Engineer: The target is the VHS domain of LAS seventeen-binding protein 5 from Saccharomyces cerevisiae.

Target sequence: TIFRIVSSRDYTLEVELAPLIQLIKADHNDYNYTVNQEEAARALRKKIKYGNRLQQSRTLDLLDLFISQGVKFTVMYNDDKLLQRLRGMATNSENSGSGEKYEPRIIKKCAAYAISWLNYITQNNLENARAYSGLYQLGQTVKQRYS

Starting minibinder: MDFSKLSREQKIEYIHVVAGLIRYFERELNKARRSGEASEETIQSYIDSIADLEAVKKELEALVDN

Here is the predicted structure of the unmutated complex.
């Protein structure tokens, strides 16, 4: 069994996830593409930090969908705060925005996805592609943390 | 994730990471039990997570041995 999740829940997205829907449907104008990715990254990192367990889980699944489908969201994947939240969750080194510890199942899921993304990057010879530099480093950090 | 696409070296590396995460969660579980402050739900969440990870580890080990 793999951690990969296939998703098609447009109508189940909350208003705070609306920027993610817009990003998927966005016109590929370069300026809008950058701005939309920045807004999406902000929405994602807020859901990681402040979401309930279901929202955190769905946020991780959505990121995995983008990555596993090969979408090169360079700006989103390299958002420093998003990477920081993912690292803090996966390594259990930071608490959520409420000050509570992340639930163990979500820590596990986040760590597993970080490693899955690292494997995807190395399998597809994407180690030097700019879109994946942040995710590569995230995966290496998680790997080192638990090896 | 489709483990069959990983190289033998990648599978072995992943096994080591999963084993490390299991050990980490086992330590966290022991801390939670000793503190007496963790909820039953938190304790069960660690137990379930460790079980899931052990199943993943066995799957990977079977693939490496073949």
């Amino acid at each position: 069994t793999i951690f990969r999740i296939v998703s098609s829940r447009d109508y189940t997205l909350e208003v705070e996830l609306a920027p993610l829907i817009q990003l998927i449907k966005a016109d590929h104008n370069d300026y809008n593409y950058t701005v939309n990715q920045e807004e999406a990254a902000r929405a994602l990192r807020k859901k990681i930090k402040y979401g309930n367990r279901l929202q955190q889980s769905r946020t991780l699944d959505l990121l995995d969908l983008f990555i596993s489908q090969g979408v090169k969201f360079t700006v989103m994947y390299n958002d420093d705060k998003l990477l920081q939240r993912l690292r803090g969750m996966a390594t259990n080194s930071e608490n959520s925005g409420s000050g509570e510890k992340y639930e163990p199942r979500i820590i596990k899921k986040c760590a597993a996805y970080a490693i899955s993304w690292l494997n995807y990057i190395t399998q597809n010879n994407l180690e030097n592609a700019r879109a994946y530099s942040g995710l590569y480093q995230l995966g290496q950090t998680v790997k080192q943390r638990y090896s | 994730m489709d483990f069959s696409k990983l190289s033998r070296e990648q599978k072995i590396e992943y096994i080591h990471v999963v084993a490390g995460l299991i050990r980490y969660f086992e330590r966290e579980l022991n801390k939670a039990r000793r503190s007496g402050e963790a909820s039953e739900e938190t304790i069960q969440s660690y137990i379930d997570s460790i079980a899931d990870l052990e199943a993943v580890k066995k799957e990977l080990e079977a693939l490496v041995d073949n």

Analyst: All structures and binding effects here come from computation, not measurement.

Engineer: The first mutant changes the binder's tyrosine 14 to valine and leucine 21 to isoleucine. These helix 1 residues rest on target Ile115 and Tyr146, respectively. What happens?

Analyst: Predicted binding is about the same, so the parent sequence stays. Ile21 still meets target Tyr146, while Val14 only grazes Ile115 and Asn119. New packing elsewhere, on target Gln123 and Lys108, may offset the missing ring.

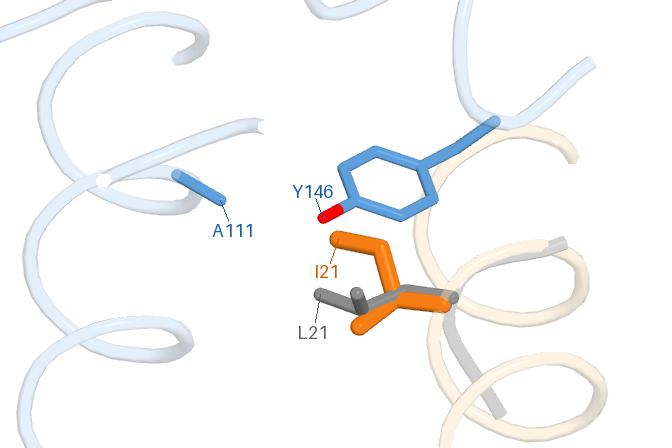
Leucine 21 to isoleucine, with the old side chain gray, the new one orange, and target Ala111 and Tyr146 blue. Throughout, dashed lines are the polar contacts of just the one model drawn; the text goes by what most predictions agree on, which may be fewer bonds.

Engineer: In helix 2, binder Asp52 forms a salt bridge with target Lys108. What about aspartate 52 to glutamine?

Analyst: Predicted binding is far weaker, and the binder has no reliable placement. Glutamine can hydrogen-bond but is neutral, which suggests that the negative charge opposite Lys108 matters.

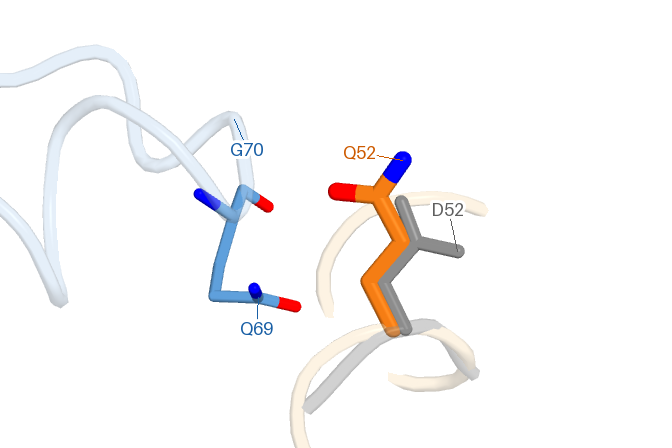
Aspartate 52 to glutamine near target Gln69 and Gly70, with the parent binder overlaid on the mutant's pose.

Engineer: And tyrosine 14 to leucine, replacing the ring against target Ile115?

Analyst: That is predicted to diminish binding. Leu14 hardly reaches target Ile115 and Asn119, binder Val17 loses Ile115, and hydrogen bonds to target Thr122 and Gln123 disappear. Size alone seems an incomplete explanation, since the smaller valine is tolerated alongside Ile21.

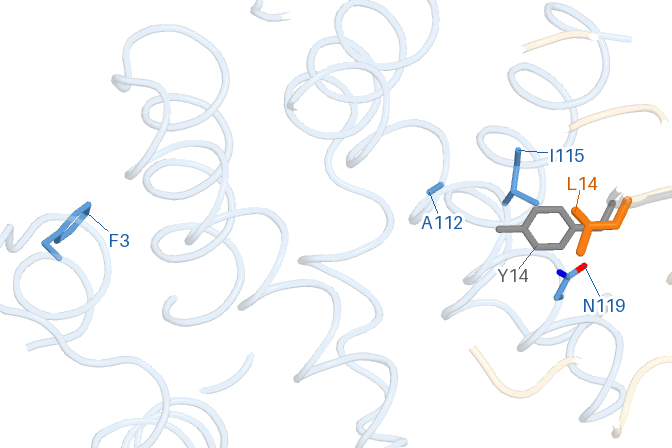
Tyrosine 14 to leucine, with target Ala112, Ile115 and Asn119.

Engineer: Binder Gln10, in helix 1, hydrogen-bonds to target Thr122. How does glutamine 10 to glutamate fare?

Analyst: It has weaker predicted binding. Glu10 bonds to and lies against target Gln123 instead, while contacts with target Arg145 and Glu103 are lost elsewhere. The site may prefer a neutral amide, which can donate hydrogen bonds as well as accept them.

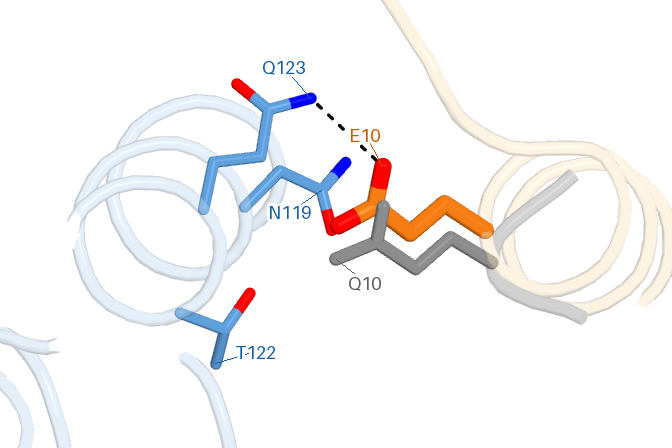
Glutamine 10 to glutamate beside target Asn119, Thr122 and Gln123.

Engineer: Asp2, in the binder's opening loop, has no consistent target contact. What does aspartate 2 to valine do?

Analyst: The change is predicted to diminish binding. Val2 finds no steady partner either, and binder Asp48 gains packing against target Arg105. The contacts don't explain this result.

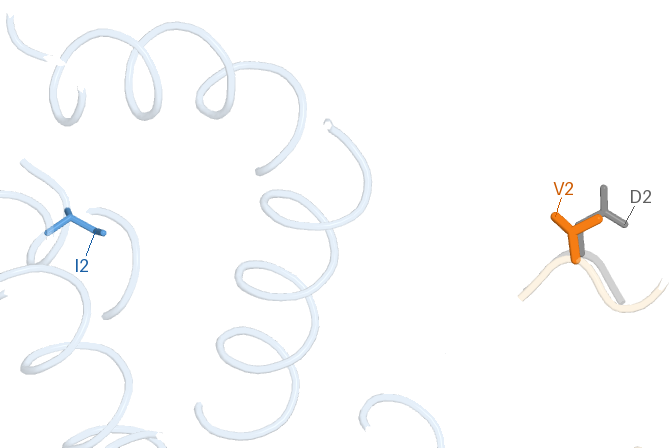
Aspartate 2 to valine, shown with target Ile2.

Engineer: Back at the binder residue bonded to target Thr122, what about glutamine 10 to tyrosine?

Analyst: Predicted binding is weaker. Tyr10 keeps that bond and leans on target Thr122 and Gln123, and some polar contacts form elsewhere. However, binder Met1, Lys5 and Leu6 lose their holds on target Ser116, Gln123 and Asn119, so the bulky ring may displace the opening loop.

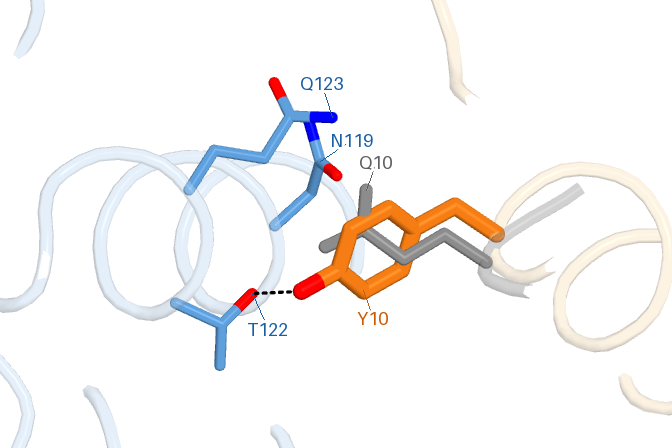
Glutamine 10 to tyrosine beside target Asn119, Thr122 and Gln123.

Engineer: Next come valine 17 to lysine and leucine 21 to alanine, together in helix 1. Val17 sits against target Ile115 and Lys143, and Leu21 against Tyr146.

Analyst: The pair is predicted to diminish binding greatly, and no dependable arrangement emerges. Lysine could be repelled by target Lys143, and alanine could leave a hydrophobic gap, but their effects can't be separated.

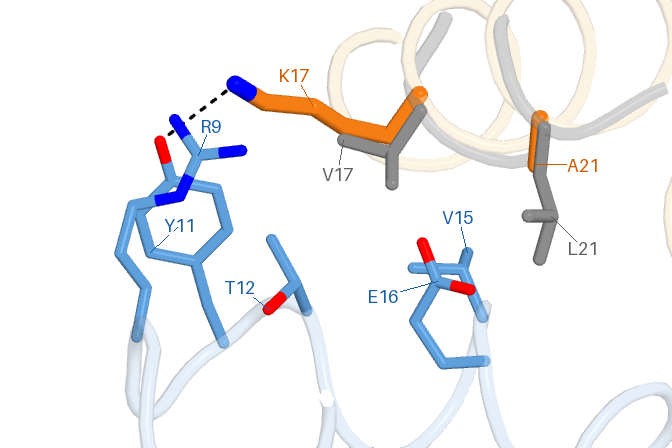
Valine 17 to lysine and leucine 21 to alanine near target Tyr11, Thr12 and Val15, with the parent binder overlaid on the mutant's pose.

Engineer: What about leucine 21 to tryptophan, at that same contact with target Tyr146?

Analyst: Predicted binding is much weaker. Trp21 touches target Lys108, Ala111, Ala112 and Tyr146, with a backbone hydrogen bond to Tyr146. Yet binder Lys5, Leu6 and Gln10 lose contacts with target Gln123, Asn119 and Thr122. Fitting the large ring probably shifts that end of the binder.

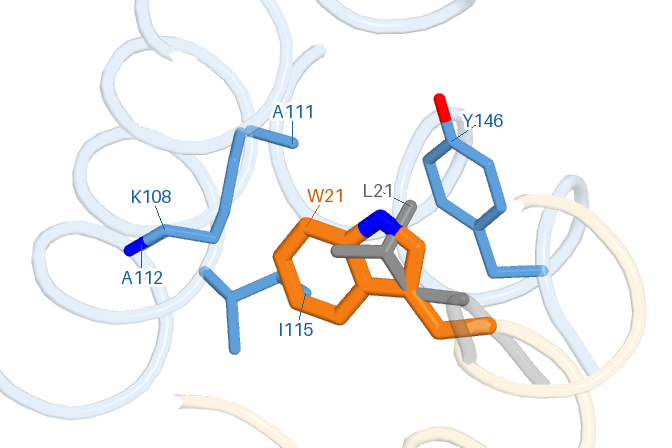
Leucine 21 to tryptophan among target Lys108, Ala111, Ala112 and Tyr146.

Engineer: Now tyrosine 24 to serine with serine 45 to arginine. In helix 1, Tyr24 hydrogen-bonds to target Asn92 and contacts Arg145 and Tyr146. In helix 2, Ser45 bonds to target Glu103 and Arg105 and touches Pro104.

Analyst: This mutant has far weaker predicted binding, and it docks differently. Binder Ser24 meets target Ile24, while Arg45 lies on target Tyr33, near the like charge of Arg130. A long, positive side chain may fit poorly at the original site beside target Arg105, though neither change is isolated here.

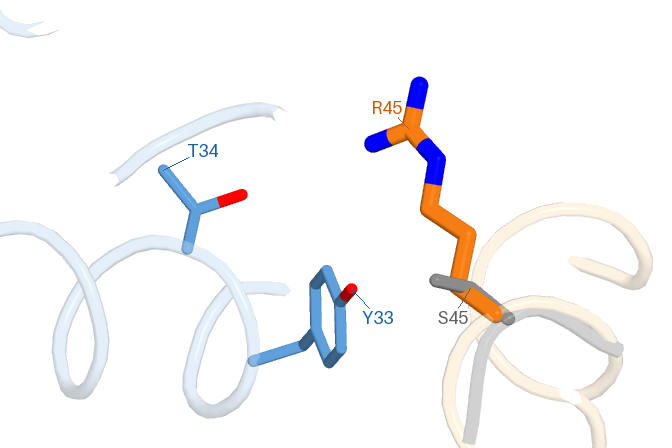
Serine 45 to arginine near target Tyr33 and Thr34, with the parent binder overlaid on the mutant's pose.

Engineer: Binder Glu13, in helix 1, lies along target Lys143 and forms a salt bridge with it. What follows from glutamate 13 to glutamine?

Analyst: Predicted binding is essentially unchanged, and the change isn't kept. Gln13 retains the packing without the charge pair, and contacts with target Gln123, Lys108 and Arg105 appear elsewhere. This bridge seems dispensable, unlike the one at binder position 52.

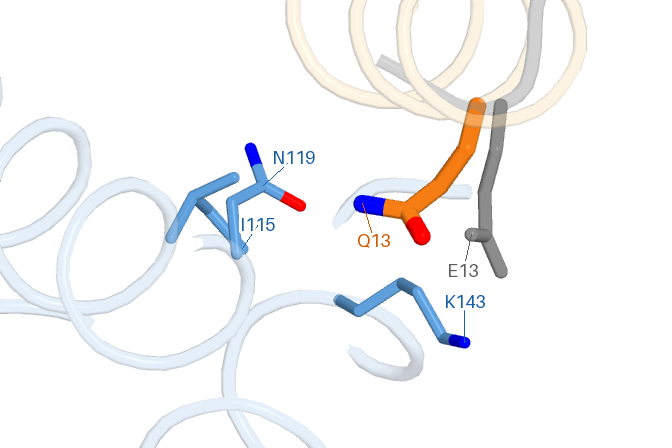
Glutamate 13 to glutamine, with target Ile115, Asn119 and Lys143.

Engineer: Suppose serine 45 to leucine accompanies aspartate 52 to glutamine. The serine contacts target Glu103, Pro104 and Arg105, and the aspartate pairs with target Lys108.

Analyst: Together they are predicted to diminish binding sharply, leaving the binder's position uncertain. Gln52 alone does similar damage, so this says little about leucine.

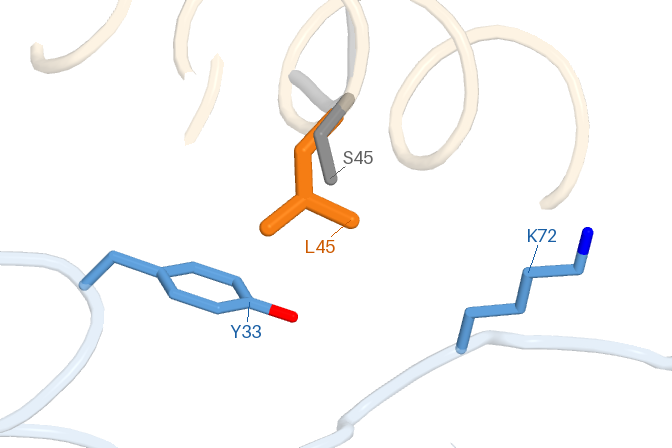
Serine 45 to leucine near target Tyr33 and Lys72, with the parent binder overlaid on the mutant's pose.

Engineer: The binder's first residue rests on target Ser116. How about methionine 1 to serine?

Analyst: Predicted binding stays level, so the parent sequence is still the starting one. Ser1 has no lasting contact, while helix 2 gains contacts with target Arg105 and loses a bond to Glu103. The methionine's packing probably contributes little.

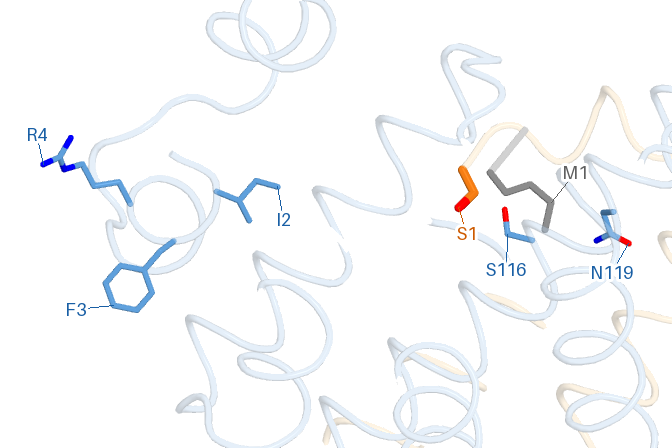
Methionine 1 to serine, with target Phe3, Ser116 and Asn119.

Engineer: And leucine 21 to methionine, where the leucine meets target Tyr146?

Analyst: It is predicted to boost binding slightly, and this mutant becomes the parent sequence. Met21 keeps target Tyr146 and also reaches Lys108 and Ala111, while binder Ser49 and Asp52 settle against Lys108. A slim, flexible side chain seems to fill this space without the disruption that tryptophan brings.

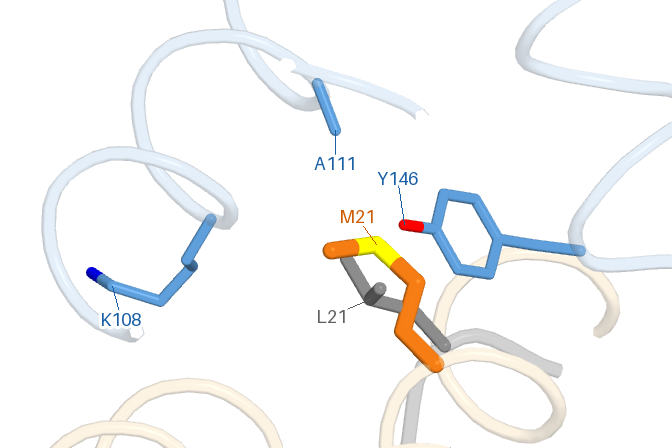
Leucine 21 to methionine among target Lys108, Ala111 and Tyr146.

Engineer: On that parent sequence, what does tyrosine 24 to serine do alone? The tyrosine bonds to target Asn92 and lies against Arg145 and Tyr146.

Analyst: Predicted binding is stronger, and Ser24 is carried forward. It hydrogen-bonds to target Arg145 and still touches Tyr146. A smaller polar residue may sit more comfortably here, although the contacts explain the gain only partly: helix 2 loses interactions with target Arg105 and Lys108, and binder Arg27 approaches the positive Arg145. The result also casts suspicion on Arg45 in the earlier pair.

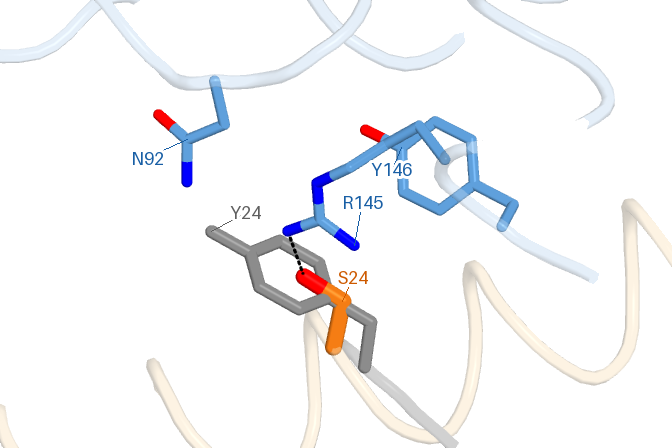
Tyrosine 24 to serine beside target Asn92, Arg145 and Tyr146.

Engineer: Next are glutamine 10 to glutamate and glycine 20 to arginine, both in helix 1. Gln10 now touches target Asn119 and bonds to Gln123, while Gly20 just brushes target Tyr146.

Analyst: Predicted binding is far weaker, with no trustworthy docking arrangement. Glu10 is already unfavorable in the starting sequence. Arginine may add crowding where glycine has no side chain, but its share is uncertain.

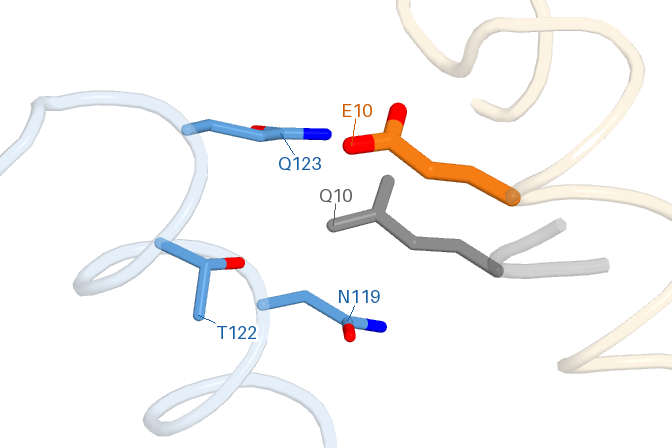
Glutamine 10 to glutamate, shown with target Asn119, Thr122 and Gln123.

Engineer: What about tyrosine 14 to methionine with tyrosine 46 to tryptophan? Tyr14 covers target Ile115, and Tyr46, in helix 2, covers target Pro104.

Analyst: The combination is predicted to diminish binding. Both replacements keep those partners, and other contacts appear, including a hydrogen bond from binder Glu28 to target Asn92. The contacts neither explain the decline nor show which change causes it.

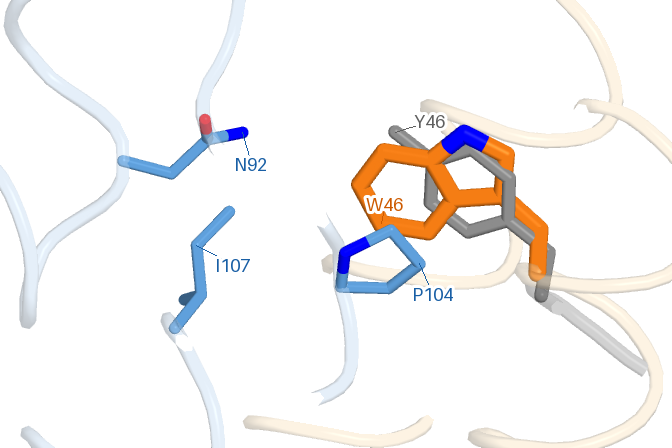
Tyrosine 46 to tryptophan, with target Asn92, Pro104 and Ile107.

Engineer: Now serine 24 to histidine with serine 49 to threonine. Ser24 bonds to target Arg145 and touches Tyr146. Ser49, in helix 2, only skims target Pro104, Arg105 and Lys108.

Analyst: These are predicted to boost binding, and both enter the parent sequence. His24 hydrogen-bonds to target Asn92 and Arg145 and rests against Asn92 and Tyr146. Thr49 packs against target Pro104 and Lys108. Binder Ser45 and Asp48 gain polar contacts with target Arg105, though binder Phe25 loses Lys108. Histidine's compact ring may bridge polar partners while threonine's extra methyl fills a gap, but neither can be credited alone.

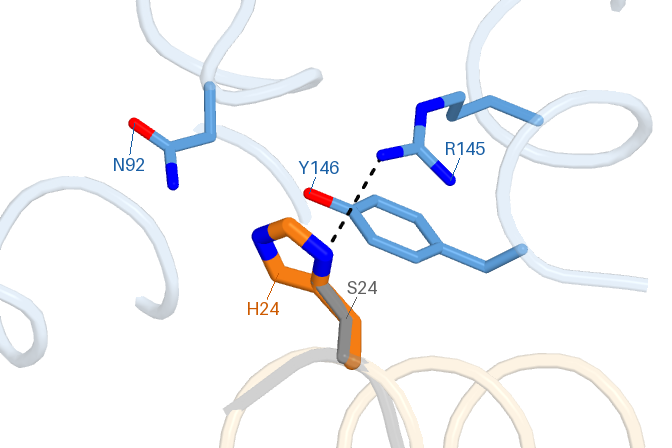
Serine 24 to histidine beside target Asn92, Arg145 and Tyr146.

Engineer: Binder Glu28, in helix 1, now forms a salt bridge with target Lys101. How does glutamate 28 to tyrosine fare?

Analyst: Predicted binding is weaker. Tyr28 makes only glancing contact with target Asn92 and Lys101, and binder Ser45 and Asp48 lose their bonds to target Arg105. The ring apparently offers too little packing to replace the charge pair.

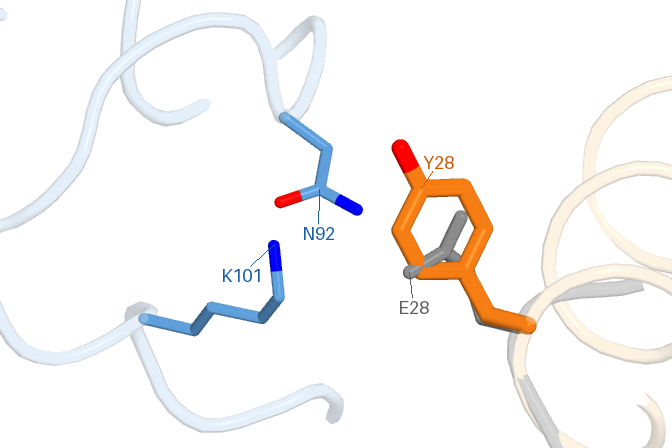
Glutamate 28 to tyrosine, with target Asn92 and Lys101.

Engineer: And tyrosine 46 to isoleucine, at the contact with target Pro104?

Analyst: That is predicted to diminish binding. Ile46 scarcely reaches the proline. Binder Asp52 loses its salt bridge to target Lys108, and Ser45 its hydrogen bond to target Arg105. Aromatic rings often stack well on proline, so the tyrosine may help position helix 2.

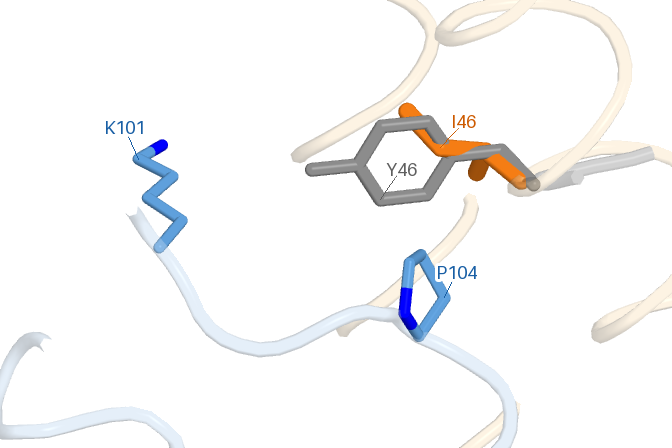
Tyrosine 46 to isoleucine, with target Lys101 and Pro104.

Engineer: Which design comes out best overall?

Analyst: The one carrying leucine 21 to methionine, tyrosine 24 to histidine by way of serine, and serine 49 to threonine. Its predicted binding is far stronger than the starting design's, and its interface is modelled with confidence.

Final sequence: MDFSKLSREQKIEYIHVVAGMIRHFERELNKARRSGEASEETIQSYIDTIADLEAVKKELEALVDN

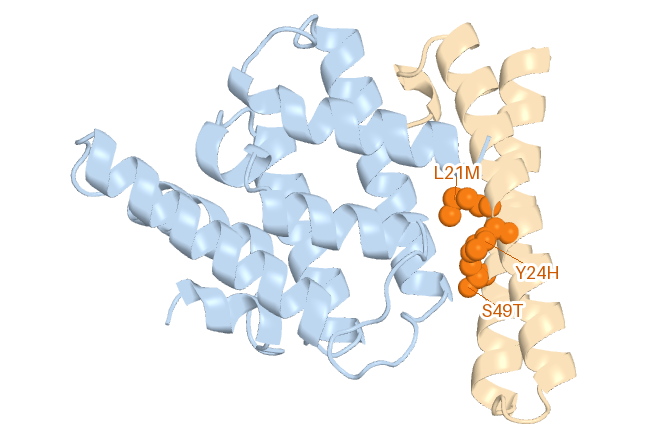
The whole final complex, with the target pale blue, the binder pale orange and side chains that differ from the start as orange spheres.

Engineer: So what does this target want from a binder?

Analyst: The predictions favor acidic residues facing its lysines, above all binder Asp52 opposite target Lys108, and also Glu28 opposite Lys101. Binder Asp48 pairs with target Arg105, though its own contribution is untested, and the charge at binder position 13 appears optional.

For packing, they favor a flexible, hydrophobic methionine at binder position 21, between target Lys108, Ala111 and Tyr146, and tyrosine at 46 over target Pro104. Tyrosine at 14 suits target Ile115, although valine is tolerated together with Ile21. Binder position 24 does best with a small or compact polar residue near target Asn92 and Arg145, particularly histidine combined with threonine at 49. Glutamine at 10 and serine at 45 are worth keeping for their hydrogen bonds.

On the binder, the predictions argue against neutralizing position 52 and against tryptophan at 21, glutamate or tyrosine at 10, leucine at 14, tyrosine at 28, isoleucine at 46 and valine at 2. New positive charges at 17, 20 or 45 also look unfavorable against this lysine- and arginine-rich surface, though that evidence comes only from paired changes.